Changing a nanobody against a Flavobacterium BON domain-containing protein

The starting design is a 125-residue nanobody with no dependable position on its target, a BON domain-containing protein from Flavobacterium sp. All structures and effects described here come from a structure prediction model, and real binding may differ.

Target sequence: MEENKIVQEIIENNIDFNLNVNTVNVSVIGNNVTLKGIVYSNEEKDQIENIAWNAYGVKSVSNQLSIYNETTNKRFYNSLI

Starting nanobody: QVQLVESGGGLVQAGGSLRLACIASGRTRNILEMAWFRQAPGKEREFVAAIVWFRGTTYYGESVKGRFTISRDNAKNTVYLQMNRLKPEDTAVYFCAALEINVDSDNPFDGLDFWGQGTQVTVSS

A model of the two together, with the target as the first chain:
Amino acid sequence: MEENKIVQEIIENNIDFNLNVNTVNVSVIGNNVTLKGIVYSNEEKDQIENIAWNAYGVKSVSNQLSIYNETTNKRFYNSLI
Amino acid sequence: QVQLVESGGGLVQAGGSLRLACIASGRTRNILEMAWFRQAPGKEREFVAAIVWFRGTTYYGESVKGRFTISRDNAKNTVYLQMNRLKPEDTAVYFCAALEINVDSDNPFDGLDFWGQGTQVTVSS
């Protein structure tokens, strides 16, 4: 229980420190990591997955991150149309 | 939950300037975009400007483009609206808004939006 939270916090801190992206949810159950949320490129998606794999004891990573597309996903501007 | 507090409104002469601020507090981790809207009496709410929070990309309504600038200070969770060359038709209540993503959903873009209480801007001729 606390081991999972420690691994989660390590991954979250490395994401925050290296990528300046705040829209990622990290979930750790046993040795398995699930990544959900939004990133801004395929490169960021891959970098975050690598951060998760590099955490001590991780055996699997499920990368469920969605990529933000400014043309189709900006919500406030589209509310005018 | 995200709470938004606007400040900086007031009375100003035509041609003058004002700077609005919007401070976000609470669980701000999941903010995707922040924006300013305005509503004049008897009119529908009008989009003014938006910023994609961590990328800094900005968008403007046509009536304010070239005169207004949206910016952010990530360290203070604050967005600003610099309003220059103000006109009487800019008179309105200005609202700050934030879009939160839903990180637990299959469609994280279906998040909730949050609104401030508004700040009055009055531009006299």

Residues are numbered sequentially along each chain, without an antibody numbering scheme. Every change is in one of the nanobody's binding loops, CDR1, CDR2 or CDR3. Each design is built on and compared with the reference, the best design so far, which at first is the starting sequence.

With F54P in CDR2 and L99G in CDR3, predicted binding is weaker. Proline restricts the backbone, glycine loosens it, and both remove hydrophobic bulk. Neither this design nor the reference settles on the target, so contacts cannot explain the difference.

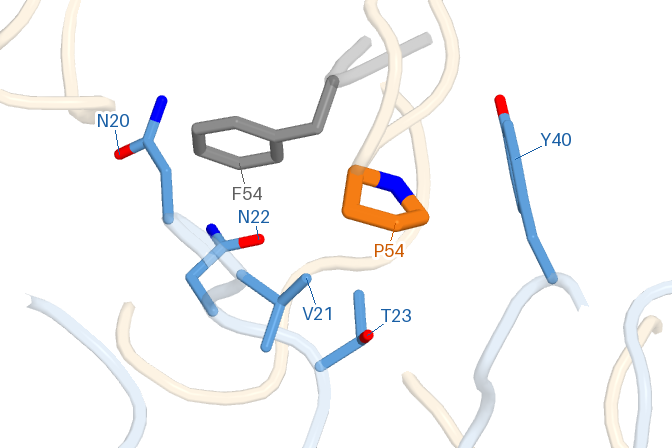
F54P near target N20, N22 and Y40, with the old side chain in gray, the new one in orange and target residues in blue. Here and below, any dashes link polar atoms that lie close in one sampled model; only those that persist from model to model count as bonds in the text.

F109Y in CDR3 leaves predicted binding about the same. Tyrosine adds a hydroxyl to the ring, but the nanobody's placement is still too uncertain to assign it a partner. The reference stays as it is.

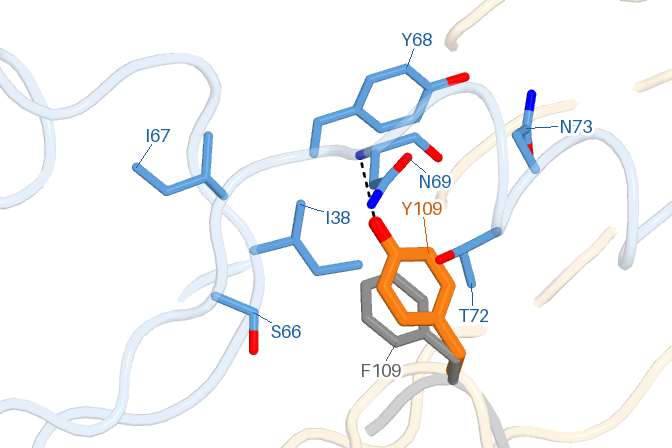
F109Y with target I38, Y68, N69 and N73.

The CDR3 pair I101L/V103Q is predicted to bind worse. One change moves a hydrophobic branch, and the other replaces a small nonpolar side chain with a longer polar one. Again there is no reliable pose from which to read a cause.

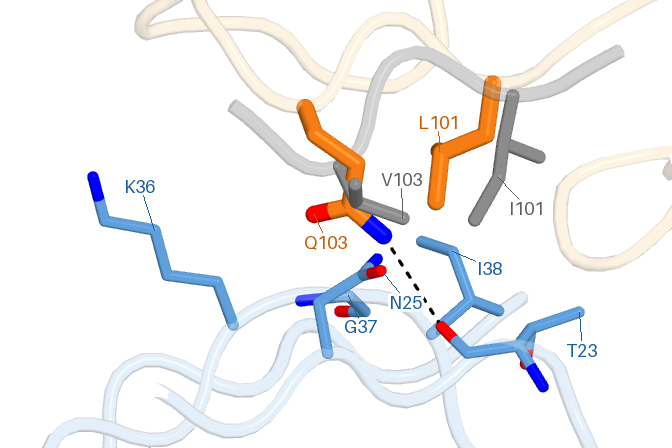
I101L/V103Q with target T23, N25, K36 and I38.

N30G/W53R, in CDR1 and CDR2, is predicted to bind better and becomes the reference. The nanobody now has a definite position. The backbone of its G30 hydrogen-bonds to the backbone of N22, in a target loop, while its R53 just grazes the same residue. Glycine may allow a closer approach, or losing the bulky tryptophan may make room; the pair does not separate these possibilities.

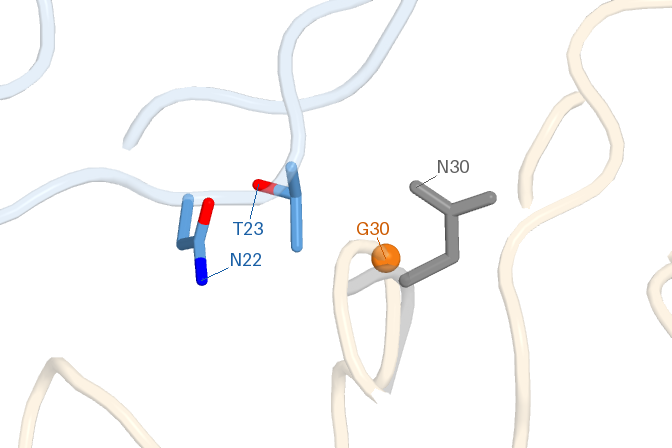
N30G with target N22 and T23.

For L99F/F109Y in CDR3, predicted binding is stronger, and both changes are carried forward. L99 lay against target R75 and F76, whereas F99 rests on R75 alone. Y109 keeps the old ring's packing on target I38, Y68 and N73, adds T72, and hydrogen-bonds to the backbone of N69, while its own backbone bonds to R75.

In CDR2, the backbone of F54 gains a hydrogen bond to target N20. R55 trades its bond to the target's Y40 backbone for one to the N20 backbone and gains a salt bridge with E44. F109Y made no difference earlier, so it may help only once the nanobody is seated, or L99F may supply the gain.

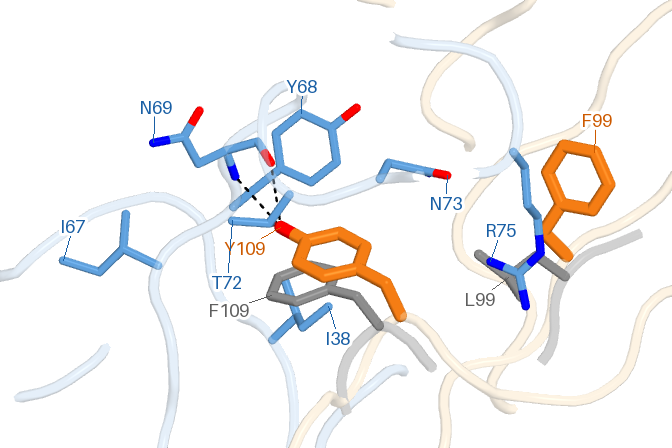
L99F/F109Y with target I38, Y68, N69, T72, N73 and R75.

R55G in CDR2 is predicted to bind worse. The arginine hydrogen-bonded to the target's N20 backbone, lay against Y40 and paired with E44. With glycine, the whole nanobody loses its reliable placement. This single change suggests that R55 is an anchor, its long stem suited to the aromatic ring and its positive tip to the acidic residue.

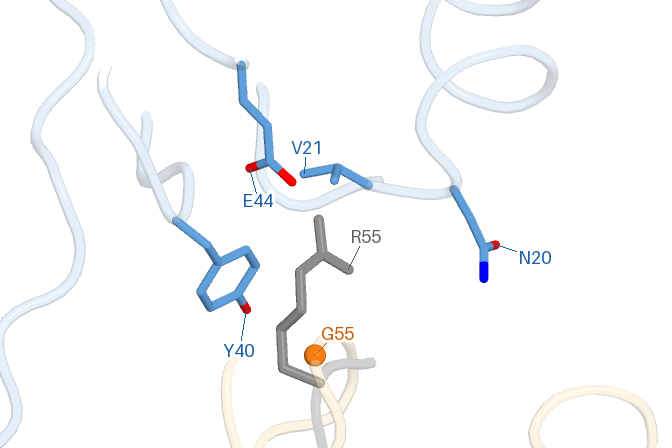
R55G with target N20, Y40 and E44.

Predicted binding is weaker with T28W/L32I in CDR1. T28 only brushed target N22, while L32 nestled against target T23, I38 and Y68. The new design has no trustworthy pose. The large tryptophan may crowd the edge of the interface, or isoleucine, which branches closer to the backbone, may fit poorly where leucine sat.

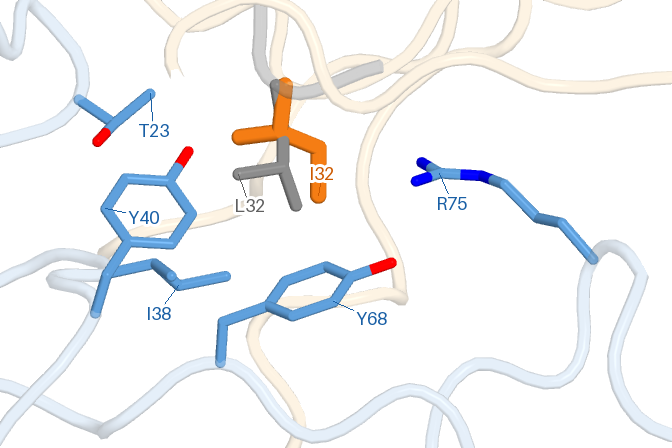
L32I with target T23, I38 and Y68.

F54D in CDR2 is predicted to bind far better and joins the reference. F54 packed on target N20 and N22, with a backbone hydrogen bond to N20. D54 instead lies against target V21, N22 and Y40 and hydrogen-bonds to both the side chain and the backbone of N22. Nearby, the nanobody's G30 and R53 gain bonds to N22, and R55 gains one to the target's L19 backbone.

The gain belongs to this one change. The likely reason is that an asparagine-rich loop offers hydrogen-bond donors that a small carboxylate can use and a phenyl ring cannot.

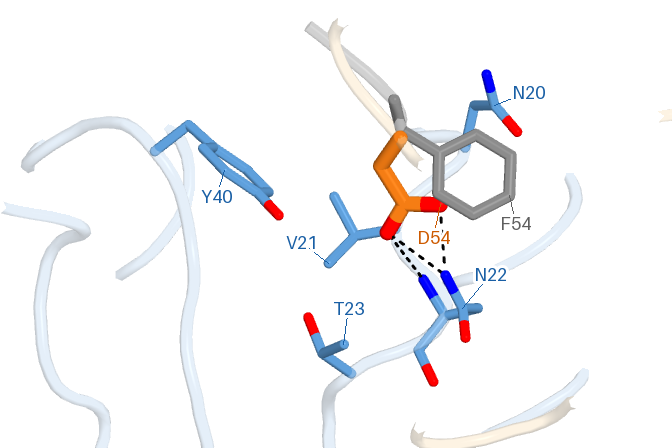
F54D with target N20, V21, N22 and Y40.

With L32A in CDR1 and P108S in CDR3, the nanobody is predicted to bind worse. Alanine loses leucine's packing on target I38 and Y68 and hardly reaches T23. S108 still touches target I38, as proline did. New contacts, including hydrogen bonds from R29 to the target's V24 backbone and from D54 to target Y40, do not compensate. Lost hydrophobic packing is a plausible cause, though removing proline may also loosen CDR3.

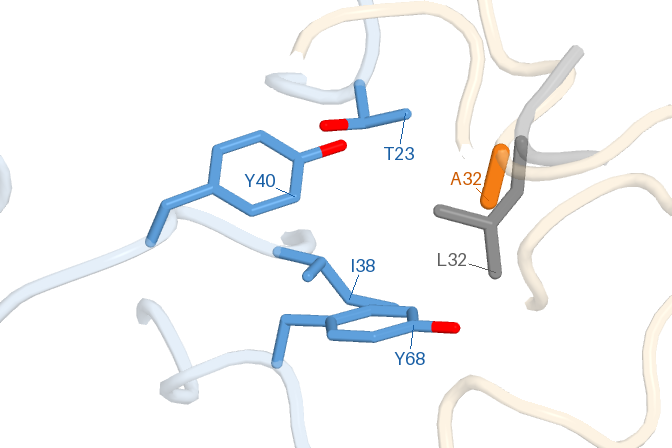
L32A with target T23, I38, Y40 and Y68.

F99D/Y109S in CDR3 makes predicted binding much weaker. D99 forms a salt bridge with target R75 and packs on R75 and F76. S109, however, gives up the tyrosine's broad contact with target I38, Y68, T72 and N73, along with its hydrogen bonds, and only skims R75. The nanobody's E33, R53 and V103 lose hydrogen bonds too. A new charge pair apparently cannot make up for removing both aromatic rings.

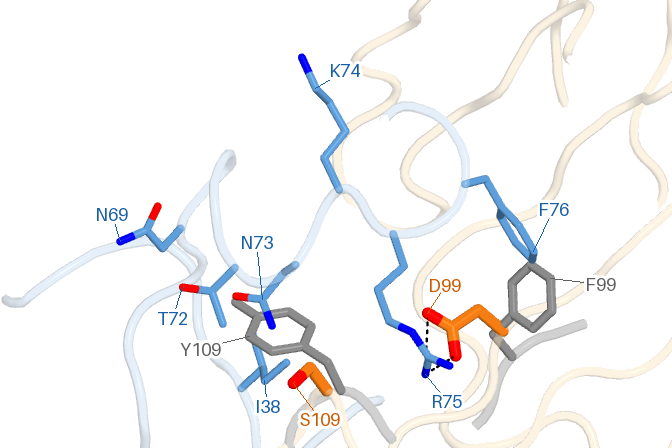
F99D/Y109S with target I38, N73, R75 and F76.

I101S, also in CDR3, is predicted to bind worse. Isoleucine packed against target T23 and I38, which the short, polar serine scarcely reaches. The backbone bond from the nanobody's V103 to target K36 disappears, as does the packing of D54 on target N22. Since I101S stands alone, it suggests that nonpolar bulk here both covers I38 and steadies neighboring contacts.

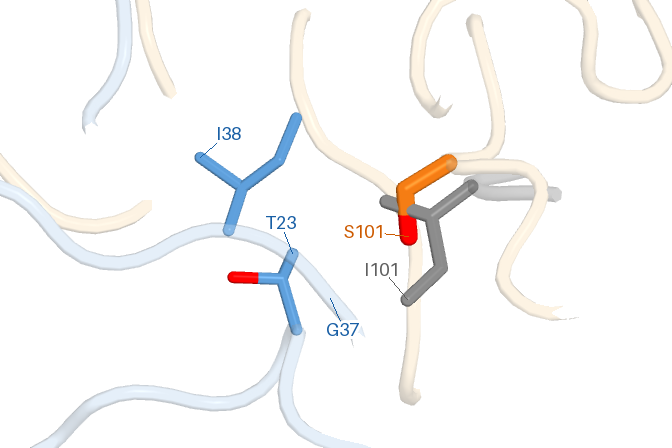
I101S with target T23, G37 and I38.

Combining L32A in CDR1 with Y109V in CDR3 gives far weaker predicted binding. A32 again barely reaches target T23, and V109 keeps no lasting contact with the target, so both positions let go of target I38 and Y68. The nanobody's R53 and V103 also lose hydrogen bonds. The drop exceeds that of L32A/P108S, which suggests that valine, though hydrophobic, is too short to replace the ring.

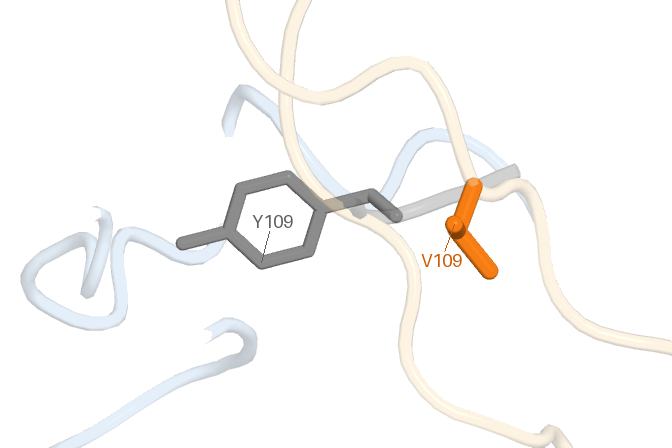
Y109V, with the old binder laid onto the new pose and no target residue close enough to be drawn.

Y59S in CDR2 with Y109F in CDR3 is predicted to bind worse. Y59 hydrogen-bonded to target Y68 and E70 and packed on E70, while serine holds no steady contact. F109 preserves the ring packing and the backbone bond to target R75 but, lacking a hydroxyl, loses the bond to the target's N69 backbone. Either loss could account for the result.

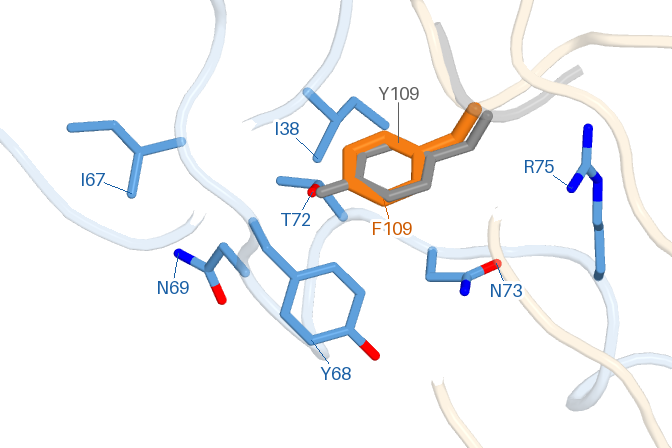
Y109F with target I38, Y68, N69 and N73.

Predicted binding is weaker for I101L/D113S in CDR3. Leucine keeps the packing on target T23 and I38 and adds G37, although the nanobody's V103 loses its backbone bond to target K36. Serine gives up the salt bridge between D113 and target R75. That lost charge pair is a natural suspect, but the altered shape at 101 may contribute.

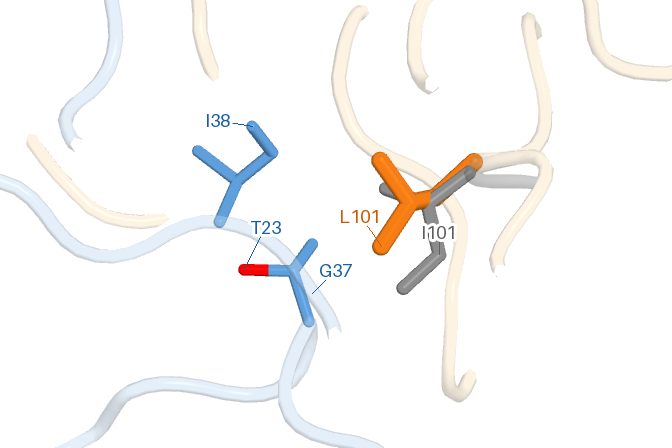
I101L with target T23, G37 and I38.

L32Y/Y109W, in CDR1 and CDR3, is predicted to bind much worse. Y32 touches only target I38, losing T23 and Y68. W109 packs on the same residues as tyrosine and keeps the backbone bond to target R75, but loses the bond to N69. Both positions meet I38, so enlarging them together may crowd that patch, though the contacts do not fully explain so large a drop.

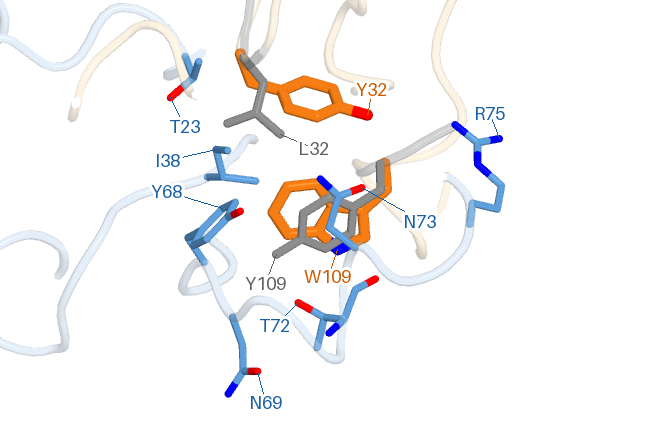
L32Y/Y109W with target T23, I38, Y68 and N69.

With I31H in CDR1 and F99Q in CDR3, predicted binding is far weaker. I31 lightly touched target N22 and T23, and F99 rested on target R75. The nanobody now has no dependable position. Both changes make a nonpolar side chain polar, which might disturb the loops themselves, but there are no reliable new contacts to settle the cause.

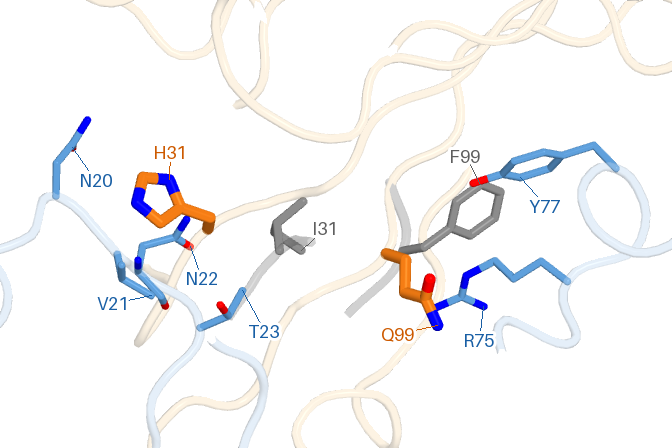
I31H/F99Q laid onto the earlier design's pose, with target N22, T23 and R75.

L32F/A50V, in CDR1 and CDR2, is predicted to bind far worse. F32 keeps contact with target I38 and Y68 but loses T23, and the nanobody's D54 stops packing on target N22. V50 reaches target F76, where alanine had no steady partner. The extra bulk at either position may push the nanobody out of its close fit.

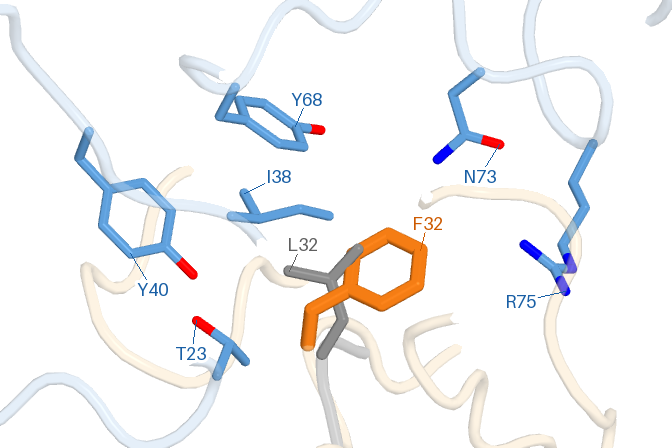
L32F with target T23, I38, Y40 and Y68.

The best design overall is the reference reached with F54D, carrying N30G/W53R/F54D/L99F/F109Y. It is predicted to bind far better than the start, with moderate confidence in the modelled interface.

Final nanobody: QVQLVESGGGLVQAGGSLRLACIASGRTRGILEMAWFRQAPGKEREFVAAIVRDRGTTYYGESVKGRFTISRDNAKNTVYLQMNRLKPEDTAVYFCAAFEINVDSDNPYDGLDFWGQGTQVTVSS

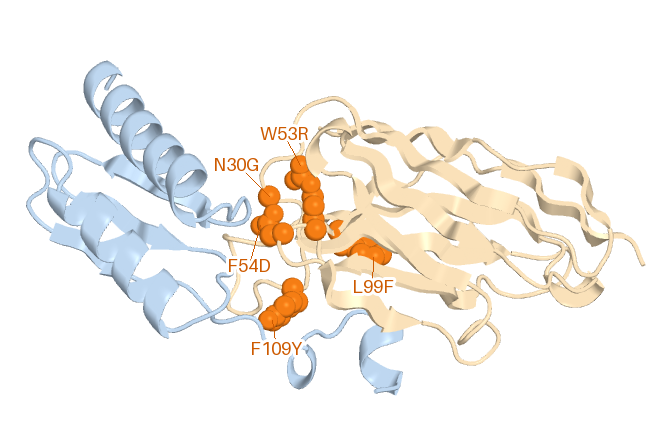
The whole final complex, with the target in pale blue, the binder in pale orange and the side chains that differ from the start as orange spheres.

Against the target's loop from N20 to T23, the predictions favor hydrogen bonding. The clearest gain comes from a small acidic residue at nanobody position 54, accompanied by G30 and R53, all bonding to target N22. Beside them, position 55 favors a long, positive arginine that lies on target Y40 and reaches E44.

Around target I38 and Y68, the predictions favor well-fitted packing: leucine at nanobody position 32, isoleucine at 101 and tyrosine at 109, whose hydroxyl can reach the target's N69 backbone. The nanobody's Y59 meets target Y68 and E70, while F99 and the acidic D113 engage target R75. Apart from position 101, the support for these choices comes mostly from paired changes and is less certain.

The predictions argue against stripping the side chain from 55, shortening 101 or 109, and replacing leucine at 32, where smaller, larger and differently branched residues all appear in designs that fare worse. They also give little reason to trade established packing for an isolated new contact: the bond from nanobody R29 to target V24 appears repeatedly in designs with weaker predicted binding.